# Fitting an antibody to the helices and strands of a BrnT toxin

The surface this antibody covers on its target, a BrnT family toxin from Acetobacteraceae, combines helices rich in lysine and arginine with a largely hydrophobic patch of strands and the loops beside it. The binder is an Fv, a pair of heavy-chain and light-chain variable domains.

Target sequence: MIQPVPLRDYSVFTDEGLFSAYYIAYTIRMRYDWDDTKRAANIAKHGVDFTAAEDFEWDVALVIASHSATEPRLVGIAPIRRRLHVLVYSIETRIVRIISLRKANRREAKLYEAQT

Starting design: VH: QVQLVQSGAEVKKPGASVKVSCKASGYTFTVISMHWVRQAPGQGLEWMGEIDLENDVANYNEKFNTRVTMTRDTSTSTVYMELSSLRSEDTAVYYCVLLNDEDDETYFDYWGQGTTVTVSS VL: DIQLTQSPSFLSASVGDRVTITCSASTSIDYLEWYQQKPGKAPKLLIYTVSKLASGVPSRFSGSGSGTEFTLTISSLQPEDFATYYCHQLFGYTSTFGQGTKLEIK

Predicted structure:
């Protein structure tokens, strides 16, 4: 019998030796939310619409935890249409709330390359 | 044109906290990052951390990670650095500094005047 | 973290001398800055991106290097150049300074 094994999910709270077949569901589109005033400001400041986050490549993203005093925030660095971007967000109940989105600078690109 | 003005000197006892302010003028506060660098007497420069002035993301030197907090008040164009559980070795001059971080040009451009913090019993 | 080690830590020289200060990084880096600091003052940028002269800095200052080894050179030392010099790098969201080189009059 030659059958592919079904996808498995593992909790990996331990070491790397275990393939935590974490499939965070990249086949399921992320749900996004944002403040419309921040969206407009982001376009004016960075030339990037928050809707571009739909093309953010989470499966190859570098994610960094933040020390924000107001609420937990995460920094994701990944390609959008072959150009590295930096997404600042919070996440609750599988909804990504976007705070800012911009093209990565050269320093951030170097960090991404070194970590991936 | 851009100026960074820091709060005045502080004298603290071990175990206390200190909160140093840095007010930026002549520049929009929400578009760049503010860094903090300290210098103990007779010693070199030590990077403490940064806060992004658009999104409040902070990154701290691991040495200070459990004791330092950086925050901002956009309405007053002021950034704060708070260091808790002070020790005598925290005696230093503390500088706020703006990072110029355009593509090929990353450097500390504008420095505050420094704030002397003295920790003694 | 990337470590920066300066050499020498202390240097005594005369006006008119050519001075070279070295900065060694624990891993290869692409960008390095040099700062000058006089007693009681905040540091001042001299060189950025390894070799680019900051605005208002005299042409007697120059920077060079690549990989893990970098130098700051003062071609003809002037009285106002007696100061402490720091190399600096920023990688990702963290930065590091060298321990400093104090340049004194002989």
């Amino acid at each position: 019998m030659i059958q592919p094994v079904p996808l498995r999910d593992y909790s990996v709270f331990t070491d790397e030796g275990l393939f935590s077949a974490y499939y965070i569901a990249y086949t399921i589109r992320m749900r996004y939310d944002w403040d419309d005033t921040k969206r407009a400001a982001n376009i004016a400041k960075h030339g990037v619409d928050f809707t571009a986050a739909e093309d953010f490549e989470w499966d190859v993203a570098l994610v960094i935890a933040s020390h924000s005093a107001t609420e937990p925030r995460l920094v994701g660095i990944a390609p959008i249409r072959r150009r590295l971007h930096v997404l600042v967000y919070s996440i609750e109940t599988r909804i990504v709330r976007i705070i800012s989105l911009r093209k990565a600078n050269r320093r951030e690109a170097k960090l991404y390359e070194a970590q991936t | 044109q851009v100026q960074l003005v820091q709060s005045g000197a502080e004298v603290k006892k071990p175990g206390a906290s200190v909160k140093v302010s840095c007010k930026a003028s002549g520049y929009t506060f929400t578009v760049i990052s503010m860094h903090w660098v300290r210098q103990a007497p007779g010693q070199g420069l030590e990077w403490m951390g940064e806060i992004d002035l658009e999104n409040d993301v902070a990154n701290y030197n691991e040495k200070f990670n459990t004791r330092v907090t950086m925050t901002r008040d956009t309405s007053t164009s002021t950034v704060y650095m708070e260091l808790s559980s002070l020790r005598s070795e925290d005696t230093a001059v503390y500088y706020c500094v703006l990072l110029n971080d355009e593509d090929d040009e990353t450097y500390f451009d504008y420095w505050g005047q420094g704030t002397t913090v003295t920790v003694s019993s | 973290d990337i470590q920066l080690t300066q050499s020498p830590s202390f240097l005594s020289a005369s006006v008119g001398d050519r001075v070279t200060i070295t900065c060694s990084a624990s891993t290869s880096i692409d960008y390095l800055e040099w700062y000058q600091q006089k007693p009681g003052k905040a540091p001042k940028l001299l060189i950025y991106t390894v070799s680019k002269l900051a605005s208002g800095v005299p042409s007697r200052f120059s920077g060079s290097g690549s990989g893990t080894e970098f130098t700051l050179t003062i071609s003809s030392l002037q009285p106002e150049d007696f100061a402490t010099y720091y190399c600096h790098q920023l990688f990702g969201y963290t930065s590091t300074f060298g321990q400093g080189t104090k340049l004194e009059i002989k």

Residues are numbered sequentially along each chain, without a standard antibody scheme. Every structure and every effect on binding described here is computed, not measured. Each step makes one or two replacements in the working design, the best so far, and is compared with it.

## The light chain and the basic helix

The first step changes heavy-chain Asp101 to Gly and light-chain Tyr31 to Asp, and the ranking stays about level. Asp101 gives up a hydrogen bond to target Asn105 and a salt bridge with target Arg107, while Tyr31 gives up its packing and hydrogen bond with target Arg106. Neither newcomer makes a lasting contact. Light-chain Asp30 gains a salt bridge with Arg106, which may offset some of the loss. The working design is unchanged.

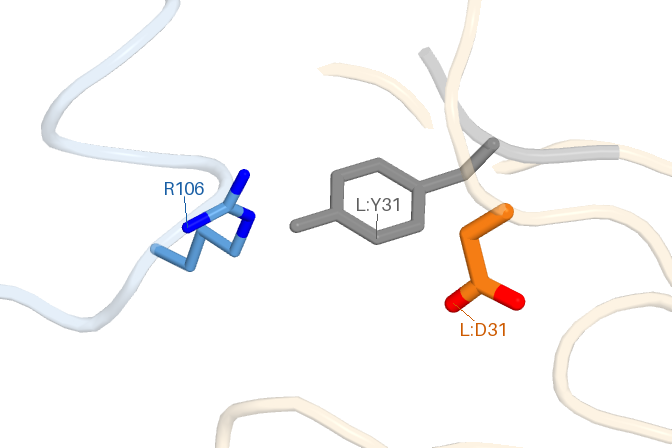
Light-chain Tyr31 to Asp near target Arg106, with the old side chain gray, the new one orange and target residues blue. Only one of the repeated predictions is pictured each time, with dashes for its possible hydrogen bonds; the text goes by what most predictions agree on, which may be fewer bonds.

Changing light-chain Tyr31 to Pro, on its own, is predicted to improve binding. The tyrosine's contacts with target Arg106 go, and proline only grazes target Lys110. Neighboring light-chain Asp30 gains a backbone hydrogen bond to Lys110, though light-chain Phe91 stops resting on that lysine. Proline restricts the backbone, so it may help by holding CDR-L1 in a useful shape. Pro31 joins the working design.

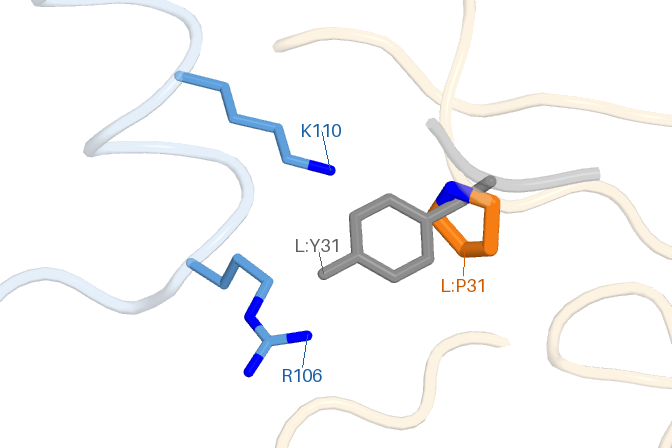
Light-chain Tyr31 to Pro, with target Arg106 and Lys110.

Next come light-chain Leu90 to His and Gly92 to Asp, a pair that ranks far worse. Leu90's packing against target Arg107 gives way to a backbone hydrogen bond, and position 92 loses its own backbone bond to that arginine. An acid looks attractive beside a basic helix, but Asp92 hardly reaches Arg107. This part of CDR-L3 may need glycine's small size and flexibility, although either replacement could be responsible.

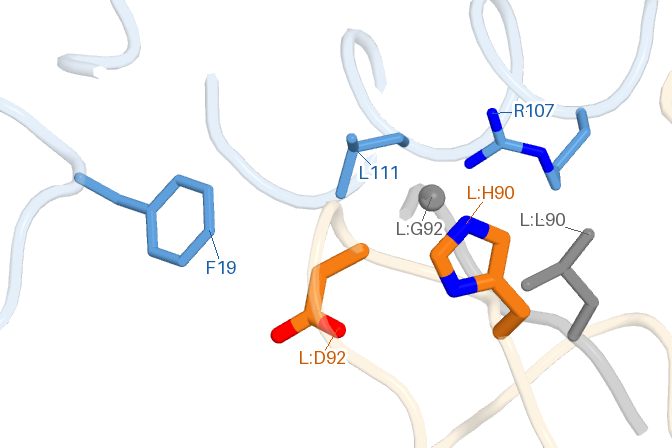
Light-chain Leu90 to His and Gly92 to Asp, with target Phe19, Arg107 and Leu111.

## CDR-H2 and the neighboring loops

Heavy-chain Asn55 to Asp is predicted to diminish binding. Both side chains lie against target Val88, but the backbone hydrogen bond to target Arg73 disappears. The two are nearly the same shape, so a likely cost is placing a charge against a hydrophobic strand. Asn55 stays.

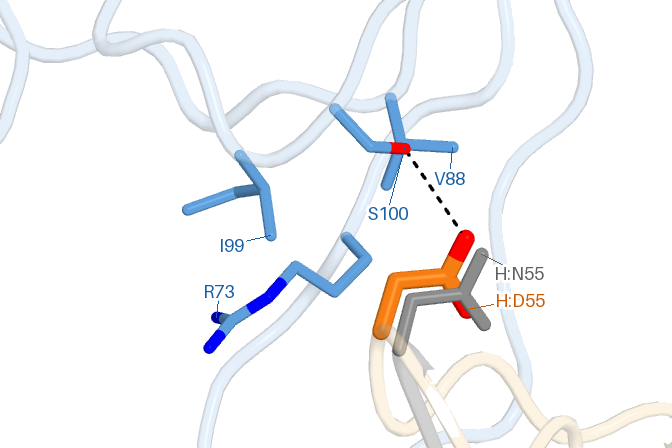
Heavy-chain Asn55 to Asp, with target Arg73, Val88, Ile99 and Ser100.

With heavy-chain Phe29 to Trp and Glu54 to Arg, the design ranks far worse. Phe29 has only a glancing contact with target Lys45, whereas Glu54 forms a salt bridge with it, hydrogen-bonds to target His46 and packs against both. The variant has no reliable placement on the target. Repulsion between arginine and Lys45 is plausible, but the larger ring at 29 could also contribute.

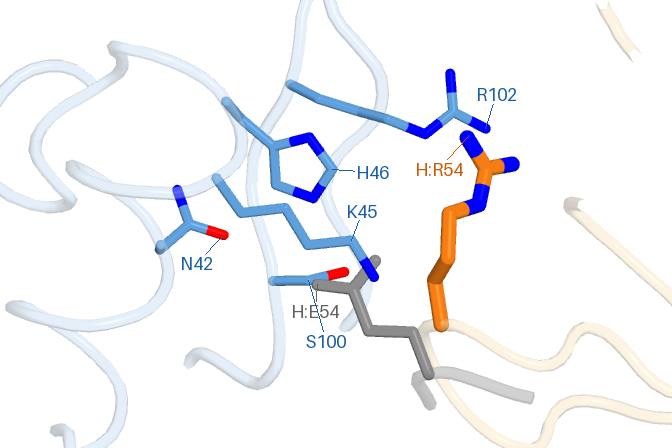
Heavy-chain Glu54 to Arg, overlaid on the earlier design's pose, with target Asn42, Lys45 and His46.

A lone replacement of heavy-chain Glu54 to Leu is predicted to impair binding severely. Again, no dependable bound arrangement emerges. Leucine offers bulk but can form neither the salt bridge with target Lys45 nor the hydrogen bond to target His46, which suggests that packing alone is insufficient here. Glu54 remains.

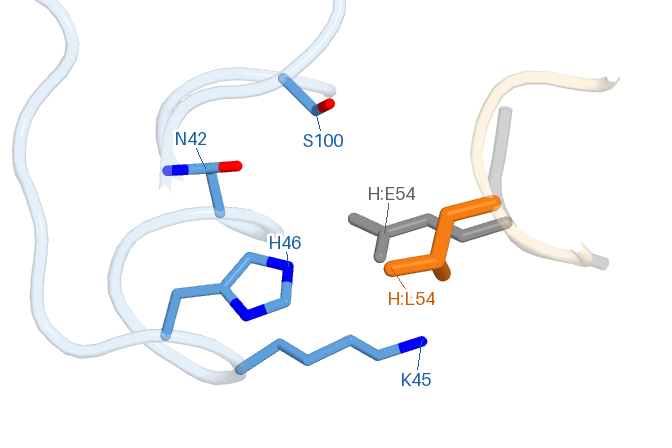
Heavy-chain Glu54 to Leu, with target Asn42, Lys45, His46 and Ser100.

Pairing heavy-chain Asp56 to Met with light-chain Leu90 to Tyr ranks far worse. Asp56 only skims target His67, Ser68 and Arg73, and methionine skims just Arg73. Tyr90 leans on target Arg107 as leucine does, but light-chain Gly92 loses its backbone hydrogen bond to that residue. A ring at 90 may crowd the loop, which would also fit the histidine result, but neither ring is tested alone.

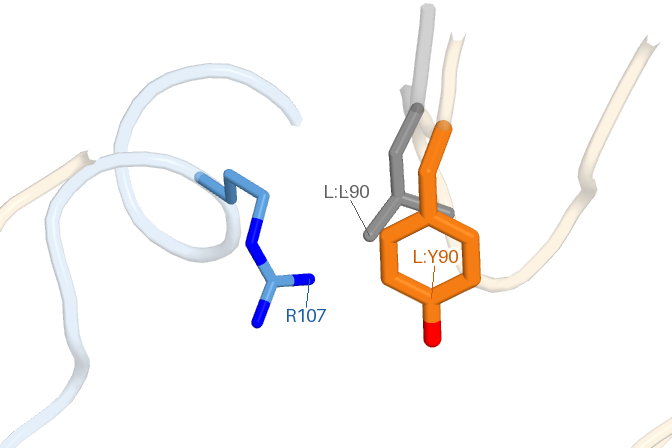
Light-chain Leu90 to Tyr beside target Arg107.

## The CDR3 loops along the helix

Heavy-chain Asp104 to Tyr, together with light-chain Phe91 to Met, is predicted to diminish binding. Tyr104 still lies against target Arg106 but cannot keep the aspartate's salt bridge. Met91 meets target Lys110 instead of covering target Leu111 and Ala114, as phenylalanine does. New salt bridges elsewhere do not rescue the pair. The lost charge, the lost hydrophobic cover or both could account for the drop, and the original residues stay.

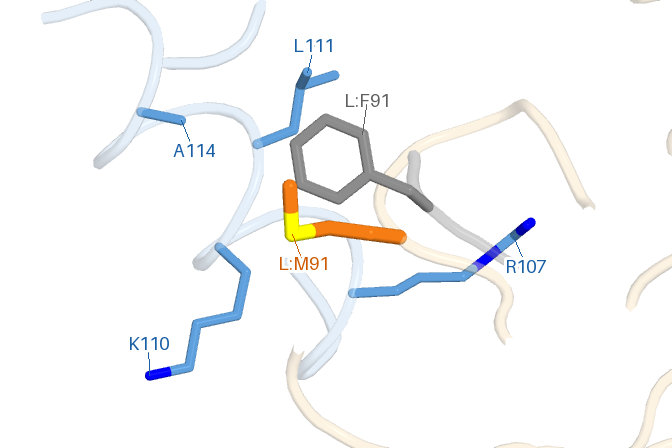
Light-chain Phe91 to Met, with target Arg107, Lys110, Leu111 and Ala114.

## CDR-H2 across the strands and helices

Heavy-chain Val57 to Asn ranks far worse. Valine nestles against target Ser66 and Val75, while the asparagine variant cannot be placed with confidence. An amide pressed against Val75 would give up water without finding a good partner there, so this spot probably needs a nonpolar side chain.

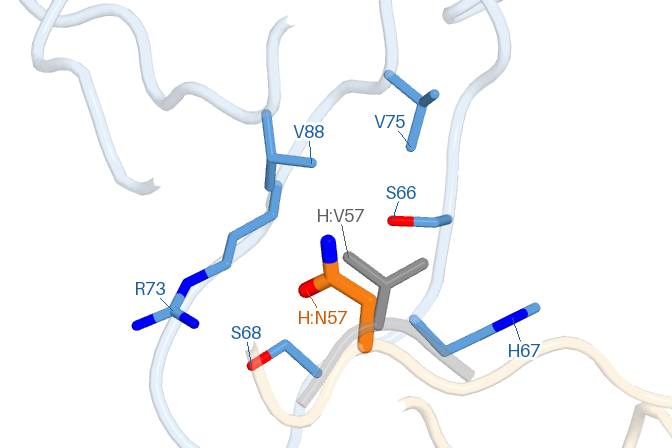
Heavy-chain Val57 to Asn, overlaid on the earlier design's pose, with target Ser66, His67, Val75 and Val88.

The following step, heavy-chain Asp52 to Phe with Leu99 to Gln, is predicted to boost binding. Asp52 has no lasting target contact, and phenylalanine just brushes target Arg102, Arg107 and Glu108. Position 99 stays at the fringe of Arg107. The clearer changes are elsewhere in the heavy chain: Glu50 gains a salt bridge with Arg107, Asn55 gains a hydrogen bond to target Ser100, and Val57 trades target Ser66 for Val88. The benefit may therefore be indirect, and neither replacement can take the credit alone. Both enter the working design.

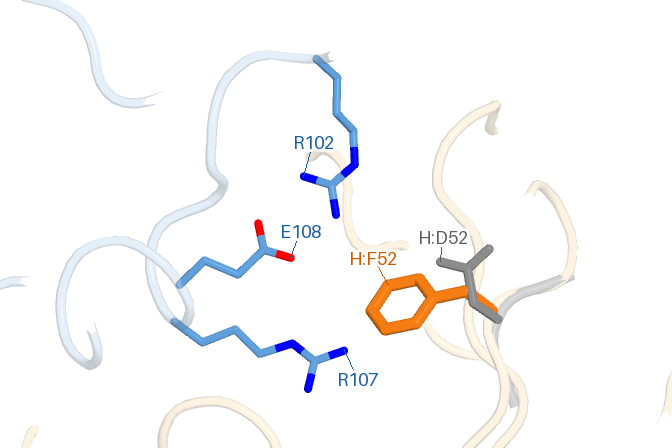
Heavy-chain Asp52 to Phe, with target Arg102, Arg107 and Glu108.

Turning heavy-chain Ala58 to Pro is predicted to impair binding sharply. Alanine's backbone hydrogen-bonds to target Ser66 and to the backbone of target His67. With proline these bonds vanish, the binder shifts, and heavy-chain Asn55 loses its bond to target Arg73. Proline has no backbone NH to donate and restricts the chain's shape, which probably rules out this pairing.

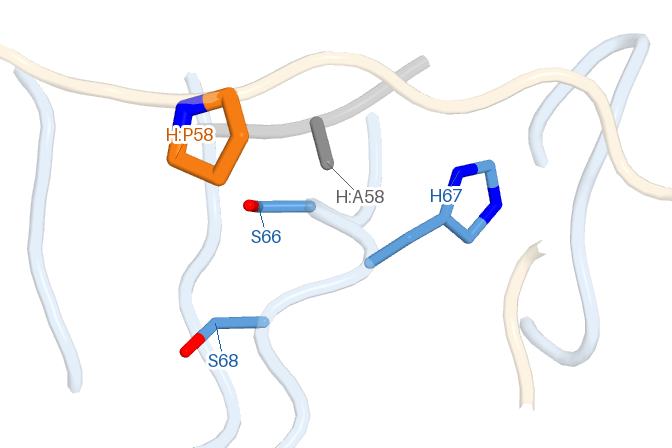
Heavy-chain Ala58 to Pro, with target Ser66, His67 and Ser68.

For heavy-chain Asn55 to Trp, the design ranks far worse. Tryptophan keeps the hydrogen bonds to target Arg73 and Ser100 and spreads beyond target Val88 onto Val75, Val86 and Arg102. However, heavy-chain Val57 leaves Val75 and Val88, and heavy-chain Val31 leaves Arg102. The large ring appears to displace its neighbors, so more contact at one position need not make a better interface.

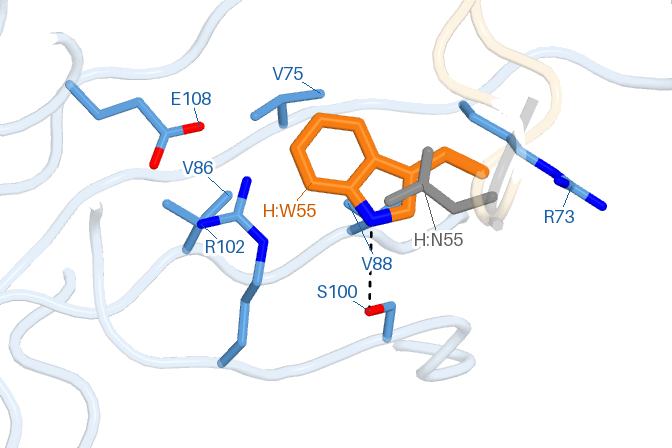
Heavy-chain Asn55 to Trp, with target Arg73, Val75, Val86, Val88, Ser100 and Arg102.

Heavy-chain Glu54 to Gln is predicted to diminish binding greatly. Glutamate packs against target His46 and hydrogen-bonds to it, whereas the glutamine variant has no trustworthy docked position. Glutamine preserves the size and can still form hydrogen bonds. Taken with the leucine and arginine variants, this points to the negative charge as what matters beside target Lys45 and His46.

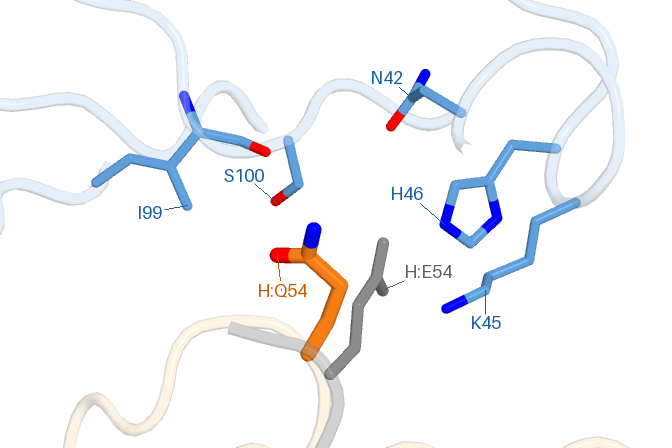
Heavy-chain Glu54 to Gln, overlaid on the earlier design's pose, with target Asn42, Lys45 and His46.

Combining heavy-chain Ala58 to Lys with Thr106 to Asp ranks better. Unlike proline, lysine preserves the backbone bonds to target Ser66 and His67, and it adds packing against His67. Heavy-chain Thr106 has no lasting target contact, while aspartate settles against target Arg107. Its charge may suit that basic neighborhood, though no salt bridge appears. Both replacements are kept, with their separate contributions unknown.

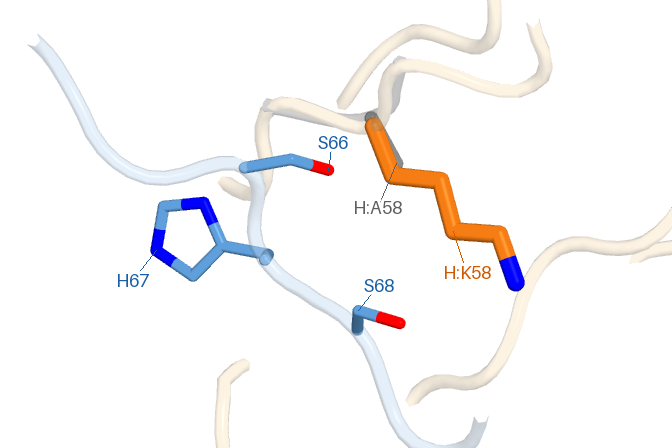
Heavy-chain Ala58 to Lys, with target Ser66, His67 and Ser68.

## The whole interface

That last design is the best overall and ranks far better than the start, with a confidently predicted interface. It carries light-chain Pro31 and heavy-chain Phe52, Lys58, Gln99 and Asp106.

Final design: VH: QVQLVQSGAEVKKPGASVKVSCKASGYTFTVISMHWVRQAPGQGLEWMGEIFLENDVKNYNEKFNTRVTMTRDTSTSTVYMELSSLRSEDTAVYYCVLQNDEDDEDYFDYWGQGTTVTVSS VL: DIQLTQSPSFLSASVGDRVTITCSASTSIDPLEWYQQKPGKAPKLLIYTVSKLASGVPSRFSGSGSGTEFTLTISSLQPEDFATYYCHQLFGYTSTFGQGTKLEIK

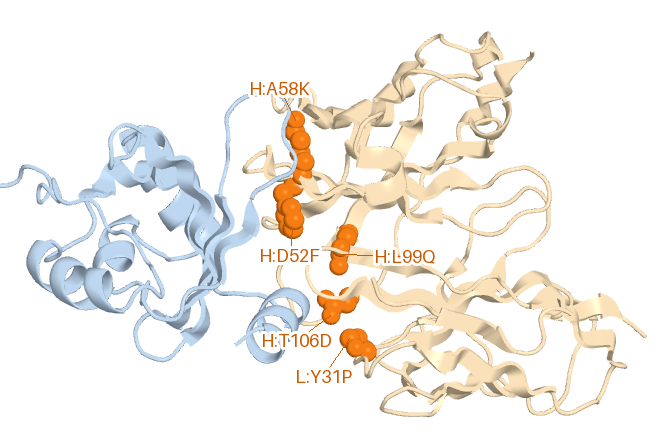
The final complex, with the target pale blue, the binder pale orange and side chains that differ from the start as orange spheres.

The predictions favor a precisely fitted heavy-chain CDR-H2. It needs glutamate at 54 beside target Lys45 and His46, a small neutral amide at 55 by target Val88 and Ser100, and a compact hydrophobic residue at 57 over target Val75 and Val88. Position 58 needs a backbone free to pair with target Ser66 and His67, and it accommodates lysine.

Along the basic helix, the predicted best design sets heavy-chain acids at 50, 101, 104 and 106 around target Arg106 and Arg107, although Asp101 may be dispensable. In the light chain, proline is favored at 31, next to Asp30 and its salt bridge with target Lys110. Light-chain Leu90, Phe91 and Gly92 are worth keeping against target Arg107 and Leu111, with the caveat that they are only changed in paired steps. Light-chain Tyr93, never varied, spans the helix and strands.

In the heavy chain, the predictions argue against removing the charge at 54, adding charge or bulk at 55, making 57 polar or putting proline at 58. More tentatively, they discourage rings at light-chain 90 and aspartate at light-chain 92.